# Substitutions in a minibinder against a Thermomonosporaceae ATP-binding protein

The starting design is an 81-residue minibinder that lays a strand and two helices against an ATP-binding protein from Thermomonosporaceae. None of these binders has been made or tested; all structures and binding effects are predictions.

Target: MEWTLTYPGLPAMVPAARAFVRAMLEETPRAEDVELVTSELVANSLRHTPAGLSGGTFTVAVTVRHGWARVAVTDSGSGDWRHAASRPGDDEEYGRGLLIVEVCADKAGHDVAEDGQTMWAEFTWRIR

Starting design: PVKRQKFDFGNEPQVEKMMARYNALMKRKGDPEARRQIDELIAEMVAKPDEQARKALALKRKVRRKKRAAGLDPDSDVELN

Folding the sequences together gives this model.
Amino acid sequence: MEWTLTYPGLPAMVPAARAFVRAMLEETPRAEDVELVTSELVANSLRHTPAGLSGGTFTVAVTVRHGWARVAVTDSGSGDWRHAASRPGDDEEYGRGLLIVEVCADKAGHDVAEDGQTMWAEFTWRIR
Amino acid sequence: PVKRQKFDFGNEPQVEKMMARYNALMKRKGDPEARRQIDELIAEMVAKPDEQARKALALKRKVRRKKRAAGLDPDSDVELN
Repeated sequence: MEWTLTYPGLPAMVPAARAFVRAMLEETPRAEDVELVTSELVANSLRHTPAGLSGGTFTVAVTVRHGWARVAVTDSGSGDWRHAASRPGDDEEYGRGLLIVEVCADKAGHDVAEDGQTMWAEFTWRIR
Repeated sequence: PVKRQKFDFGNEPQVEKMMARYNALMKRKGDPEARRQIDELIAEMVAKPDEQARKALALKRKVRRKKRAAGLDPDSDVELN
């Protein structure tokens, strides 16, 4: 089953997004890992969706199946997230976000579409 | 194609309206009244998703109970009547 919720594209929404994913995964052993990874995915989304007249939102999707879950953060914005000229000059901040995802998630990825991007992570656990 | 059971709360239009108001106020952030309205709007923006998350959790718990009672995996994509 999949659960989605849309948020204002503001850093003040990070605690709410964390609470949502923790609640949707409360019966799993992975809720804390998903919560931390969600924080990093949202922070990355906010970094690539500049504030402006077009506004910005992000949508969090949580999918839960037997022994498996996925969290996805999608930019819904008309913000300029094109990869033109954007230099990763500050690898330190990027490296910290990747480390949290690498430690806490089993798989992660990035899907680019015409009108936005989705960053996602997957989590598995044993059912016994 | 595999059908997934999805739950979308349809809140995007409300969120877009709040963001448009926020962006308009931020253009006037030097004005004390605009700053007060920004603080009030942020509080509203935080409170609304928390309410929706509680409703989502209640619905999730209900759906899972019904699927267990029907002998299904509680997280399956099988829809119930």

The binder's strand pairs with the target's first strand, with binder F7 hydrogen-bonded to the backbone of target E2 and T4. Helix 1 covers target P8 and L10. Helix 2 crosses a hydrophobic patch around target W3, F20 and M24, then presents basic side chains to target E26 and E27. The binder's tail meets target M1 and R65.

Each design is compared with its parent, the best design so far.

## R4→Y/A53→S/A56→I

One loop substitution and two in helix 2 together leave predicted binding about the same. Binder Y4 rests against target R65, removing a like-charge pairing, and S53 keeps alanine's contact with target F20. The larger I56 reaches target W3, L5 and F20 as well as M24. However, binder F7 and K60 lose contacts, so gains and losses may cancel. The parent stays.

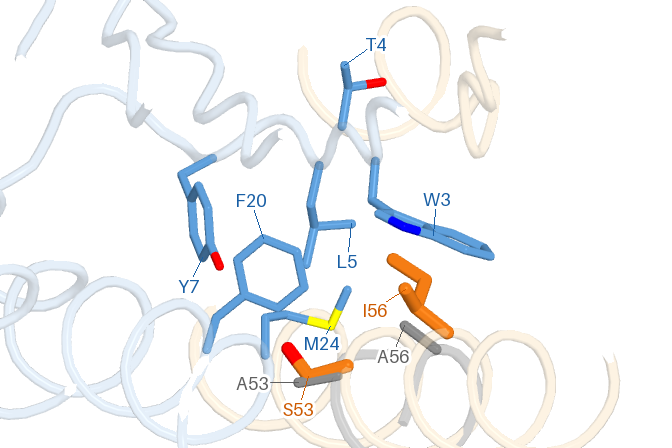
A56→I and A53→S near target W3, L5, F20 and M24, with old side chains gray, new ones orange and target residues blue. Only one of the repeated predictions is pictured each time, with dashes for its possible hydrogen bonds; the text counts only contacts that most of the models share.

## R61→K

Lysine in place of R61 in helix 2 is predicted to be harmless, but brings no gain and is not kept. Both this position and binder K60 lose their salt bridges to target E26, suggesting that pairing with this glutamate contributes little.

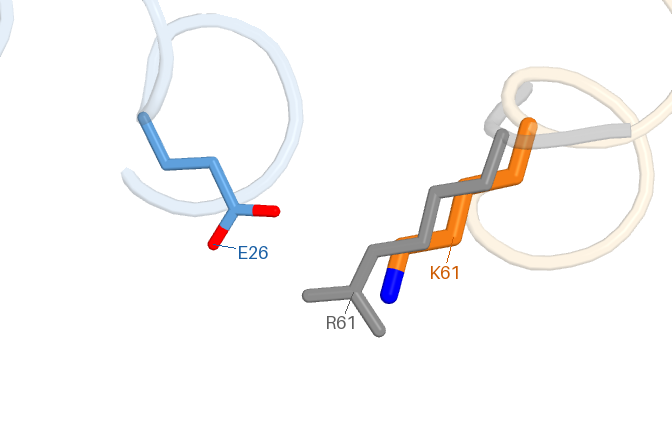
R61→K beside target E26.

## D73→L

Replacing D73 in the tail loop with leucine is predicted to diminish binding sharply. The aspartate only grazes target H66, yet the variant cannot be placed reliably on the target. So faint a contact does not explain the loss.

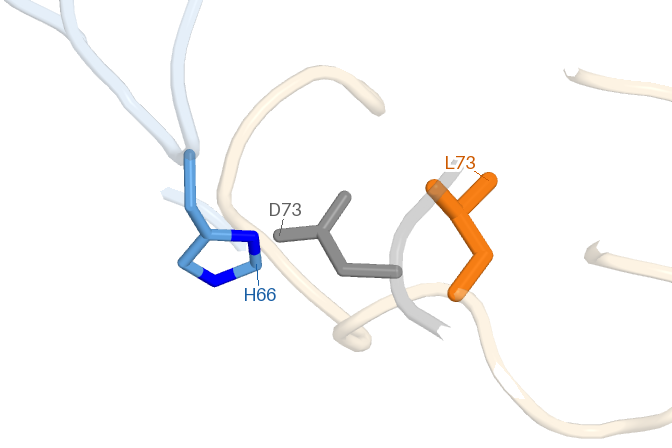
D73→L near target H66, with the variant overlaid on the parent's pose.

## Y22→V

The predicted effect of Y22→V, in helix 1, is negative. Tyrosine lies against target L10, whereas valine makes no lasting contact with the target. The shorter side chain probably cannot span the gap, leaving the leucine less covered.

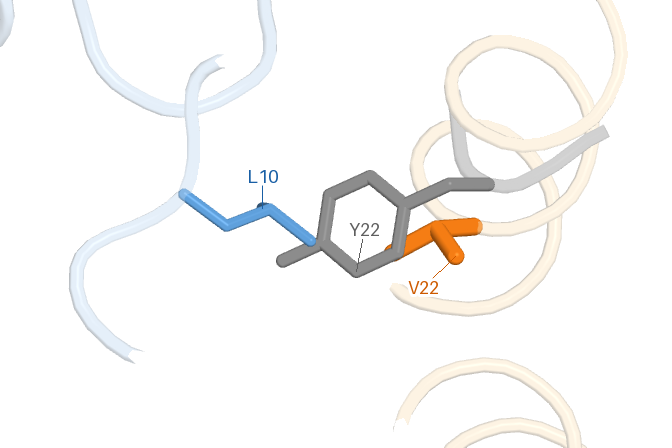
Y22→V beside target L10.

## V63→I

V63→I, in helix 2, is predicted to be neutral. Both side chains sit against target M1, and isoleucine's extra carbon finds no new partner. The parent keeps its valine.

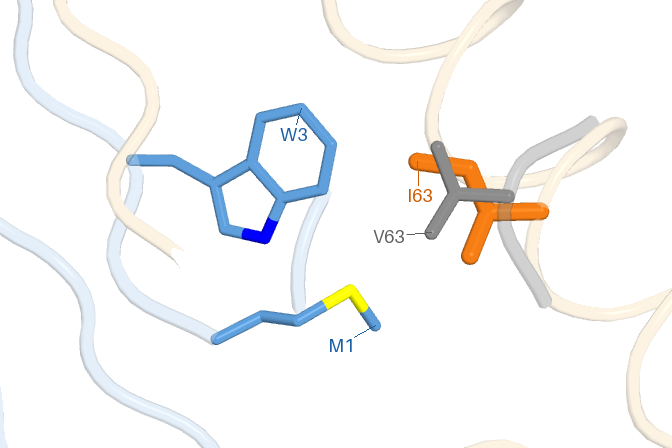
V63→I near target M1 and W3.

## L57→M

Exchanging L57 in helix 2 for methionine is predicted to be harmful. Either residue contacts target A23 and M24. Binder K60 loses its links to target A23 and E26, but that also happens in the neutral R61→K design, so the contacts leave the result unexplained. Perhaps the more flexible methionine costs more to hold in place.

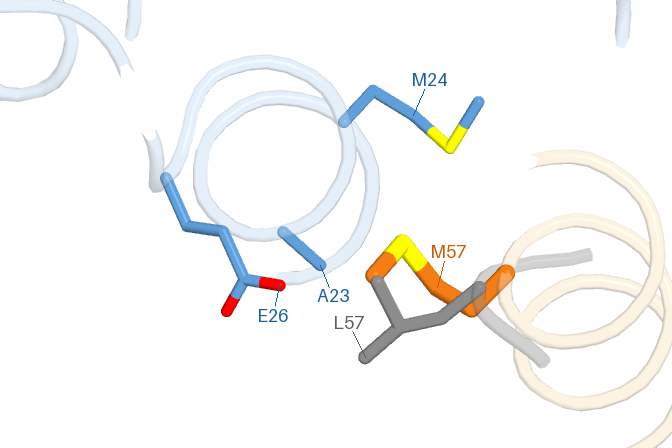
L57→M near target A23, M24 and E26.

## D8→Q/D50→N/K60→R

Together, D8→Q/D50→N/K60→R are predicted to boost binding, and this design becomes the parent. Binder positions 8, in the strand, and 50, in helix 2, shed negative charges while still only brushing target T4 and A16, respectively. Farther along helix 2, R60 retains lysine's packing against target W3 and M24, its hydrogen bond to the M24 backbone and its salt bridge to E27, but not its links to A23 and E26.

Elsewhere, binder F9 gains a backbone hydrogen bond with target T6. Arginine's broad, flat tip may suit this boundary between hydrophobic and acidic surfaces, though no single substitution can take the credit.

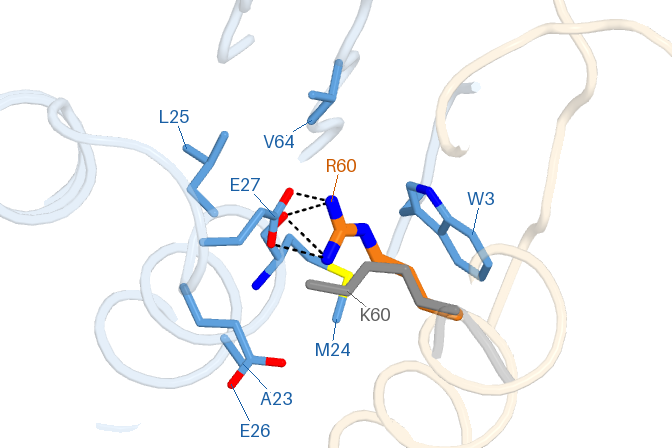
K60→R among target W3, A23, M24, E26 and E27.

## Q5→I/V46→W/R64→K

This trio has a strongly negative predicted effect, and no dependable bound arrangement emerges. In the parent, loop residue Q5 contacts target M1 and E2, while in helix 2, V46 meets target A12 and M13 and R64 pairs with target E27. Tryptophan may be too bulky for valine's place, but either other substitution could contribute.

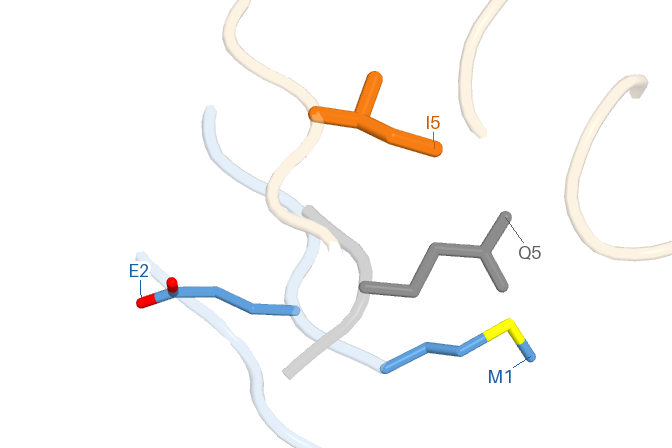
Q5→I near target M1 and E2, with the variant overlaid on the parent's pose.

## R60→I

On its own, R60→I is predicted to be very harmful, leaving the binder's placement uncertain. Isoleucine is hydrophobic like arginine's stem, but cannot supply the hydrogen bond to target M24 or the salt bridge to E27. Its branching near the backbone may also fit poorly in this part of helix 2.

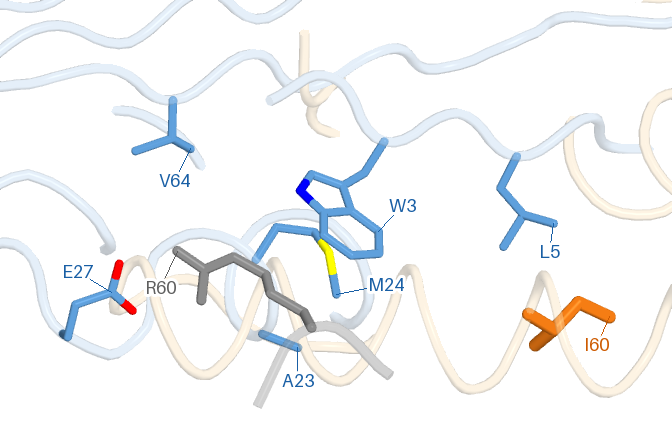
R60→I near target W3, M24 and E27, with the variant overlaid on the parent's pose.

## F7→I

In the binder's strand, F7→I is predicted to diminish binding. Isoleucine preserves the backbone pairing and still touches target M1 and W3, although binder V63 loses contact with M1. The aromatic ring probably fills this space better, even with the same neighbors.

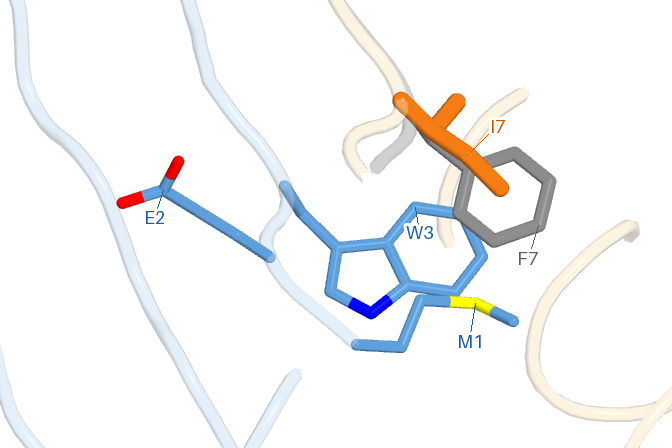
F7→I beside target M1, E2 and W3.

## V2→L/N50→A/A56→L

These substitutions are predicted to diminish binding greatly. Loop position 2 and helix position 50 lose marginal contacts with target R65 and A16, while L56 settles against target W3 and F20. Meanwhile, binder F9 loses its packing on W3 and its backbone bonds to target T4 and T6. Leucine may wedge the strands apart, but it is not tried alone, and an earlier design tolerates the equally large isoleucine here.

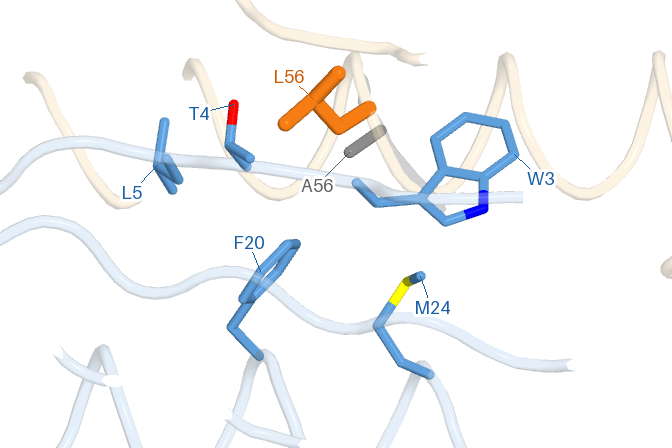
A56→L near target W3, F20 and M24.

## M45→L/D75→I/D77→L

The predicted effect of M45→L/D75→I/D77→L is severely negative, with no convincing placement on the target. In the parent, M45 in helix 2 covers target P8 and L10, and both tail aspartates hydrogen-bond to the backbone of target M1. Hydrophobic replacements may unsettle the tail, though their effect cannot be separated from that of M45→L.

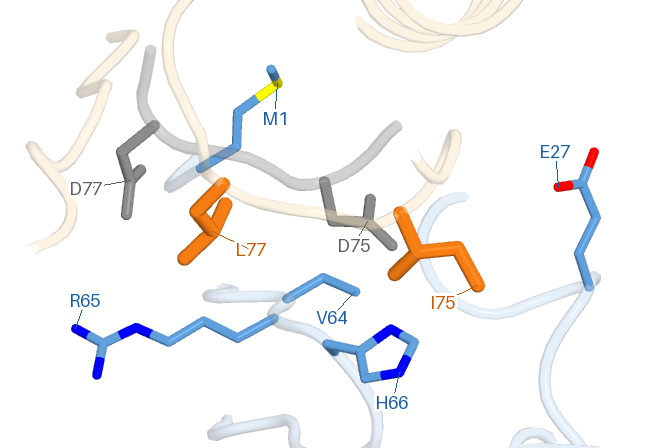
D75→I and D77→L near target M1, V64 and R65.

## L59→M

Methionine at helix 2 position 59 is predicted to be harmless. Like leucine, it leans on target W3, apparently serving the same hydrophobic role. Binder F9 loses its backbone bond to target T6 at no evident cost. The parent is unchanged.

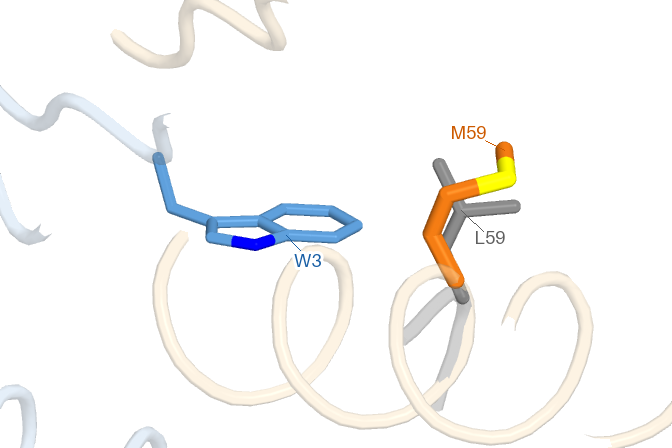
L59→M beside target W3.

## R4→N/Q5→R/R60→A

Combining R4→N/Q5→R/R60→A is predicted to be harmful. In the binder's opening loop, N4 removes the like charge near target R65, and R5 keeps the backbone bond to target E2 but leaves M1. A60 still touches target W3 and M24, without arginine's polar bonds. Binder R64 shifts from target E27 to the M24 backbone, and binder R68 takes up E27. This rearrangement may compensate only partly, although the loop substitutions could also matter.

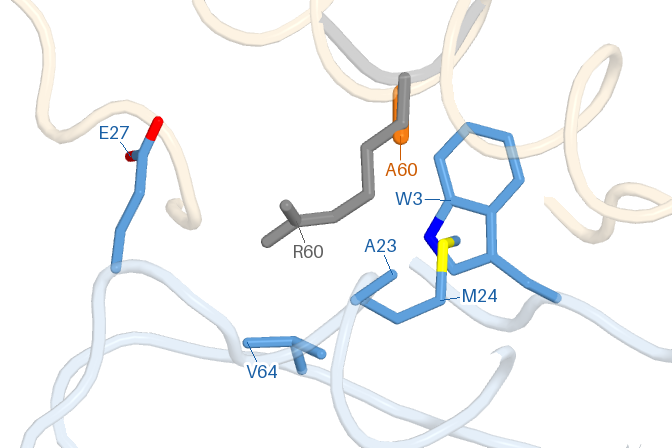
R60→A near target W3, M24 and E27.

## Q52→H/R64→Q/K67→R

These three helix 2 substitutions have a negative predicted effect. H52 maintains the contact with target L5, and position 67 remains at the fringe of target M1. Uncharged Q64 lets go of target E27, and binder R61 loses its bridge to E26. The missing E27 pairing is a plausible cause, though it is not isolated.

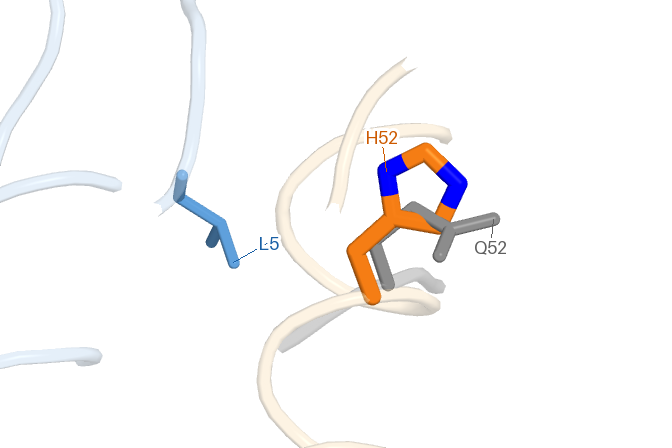
Q52→H beside target L5.

## G10→N/N23→K/L59→R

G10→N/N23→K/L59→R is predicted to be highly harmful. Loop position 10 loses its light touch on target L5, and K23 in helix 1 lacks asparagine's hydrogen bond to the backbone of target S54. R59 leaves target W3 and merely skims M1. New contacts form elsewhere, but binder F7 loses its backbone bond to target E2. A charge at the hydrophobic position 59 is one possible source of the disruption.

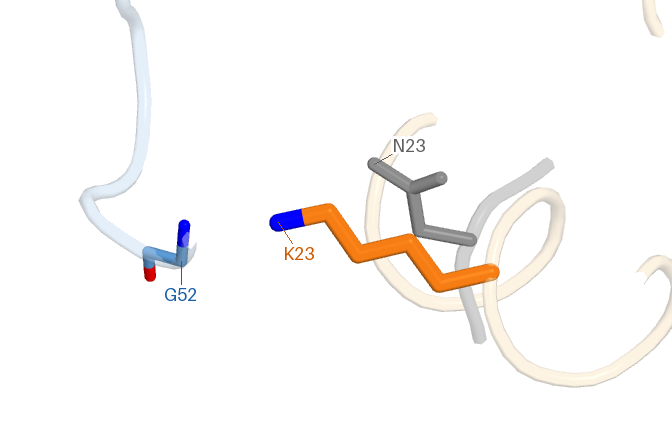
N23→K near target G52, with the parent binder overlaid on the new pose.

## A53→G

Trimming A53 in helix 2 to glycine is predicted to be helpful, and the substitution is carried forward. Alanine presses against target F20, while glycine only just reaches F20 and L5. No new contact explains the gain, and glycine usually destabilizes helices. Removing the methyl group may let the helix sit more comfortably over the ring.

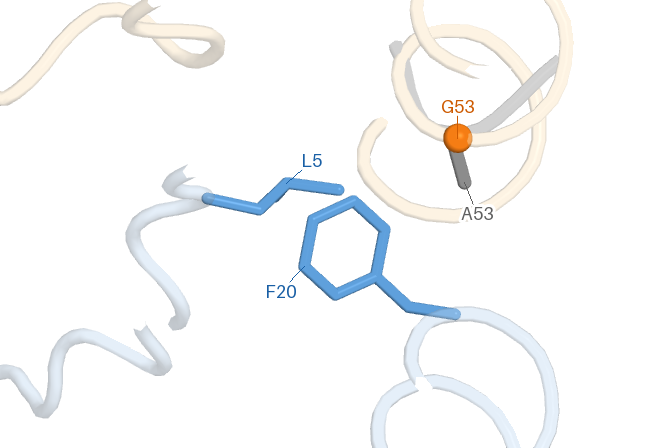
A53→G near target L5 and F20.

## P49→M

P49→M, also in helix 2, is predicted to boost binding and is kept. Proline contacts target Y7, whereas methionine extends to P8 and M13 as well, and binder V46 gives up M13. The longer side chain probably fills this hydrophobic area better. Replacing proline also restores a backbone NH, which may steady the helix.

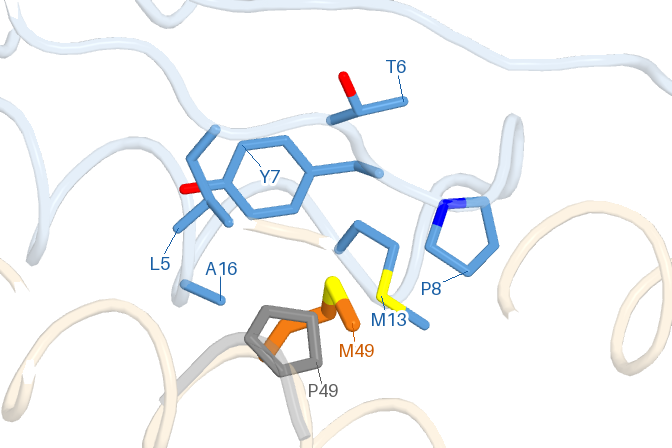
P49→M among target Y7, P8 and M13.

## The final design

The best design carries D8→Q/P49→M/D50→N/A53→G/K60→R and is predicted to bind far better than the starting design.

Final sequence: PVKRQKFQFGNEPQVEKMMARYNALMKRKGDPEARRQIDELIAEMVAKMNEQGRKALALRRKVRRKKRAAGLDPDSDVELN

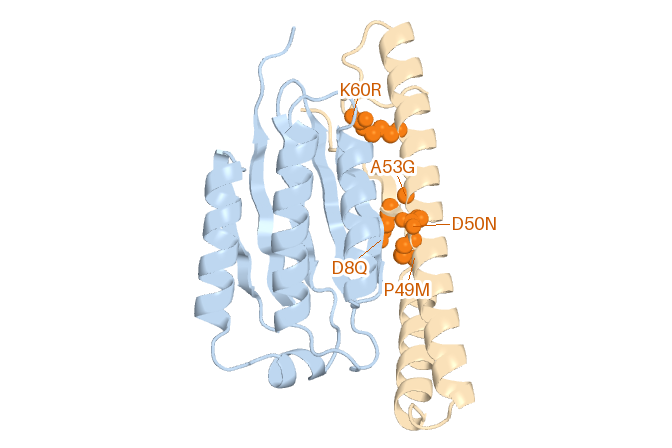
The final complex, with the target pale blue, the binder pale orange and side chains that differ from the start shown as orange spheres.

## What this target wants from a binder

The predictions favor a binder that pairs its backbone with target E2, T4 and T6 and covers the neighboring hydrophobic surface. That means an aromatic F7 against target M1 and W3, a long-reaching Y22 over target L10, and M49 against target Y7, P8 and M13.

Along helix 2, they favor glycine at 53, opposite target F20, and leucine at 57, while positions 59 and 63 accept similar hydrophobic residues. The best design places arginines at 60 and 64 against target E27, which appears to matter more than E26.

Substitutions to avoid on these predictions are isoleucine at binder position 7 or 60, valine at 22, methionine at 57 and leucine at 73. Tryptophan at 46, leucine at 56, a charge at 59 and hydrophobic residues at 75 and 77 also warrant caution, though each appears only alongside other substitutions.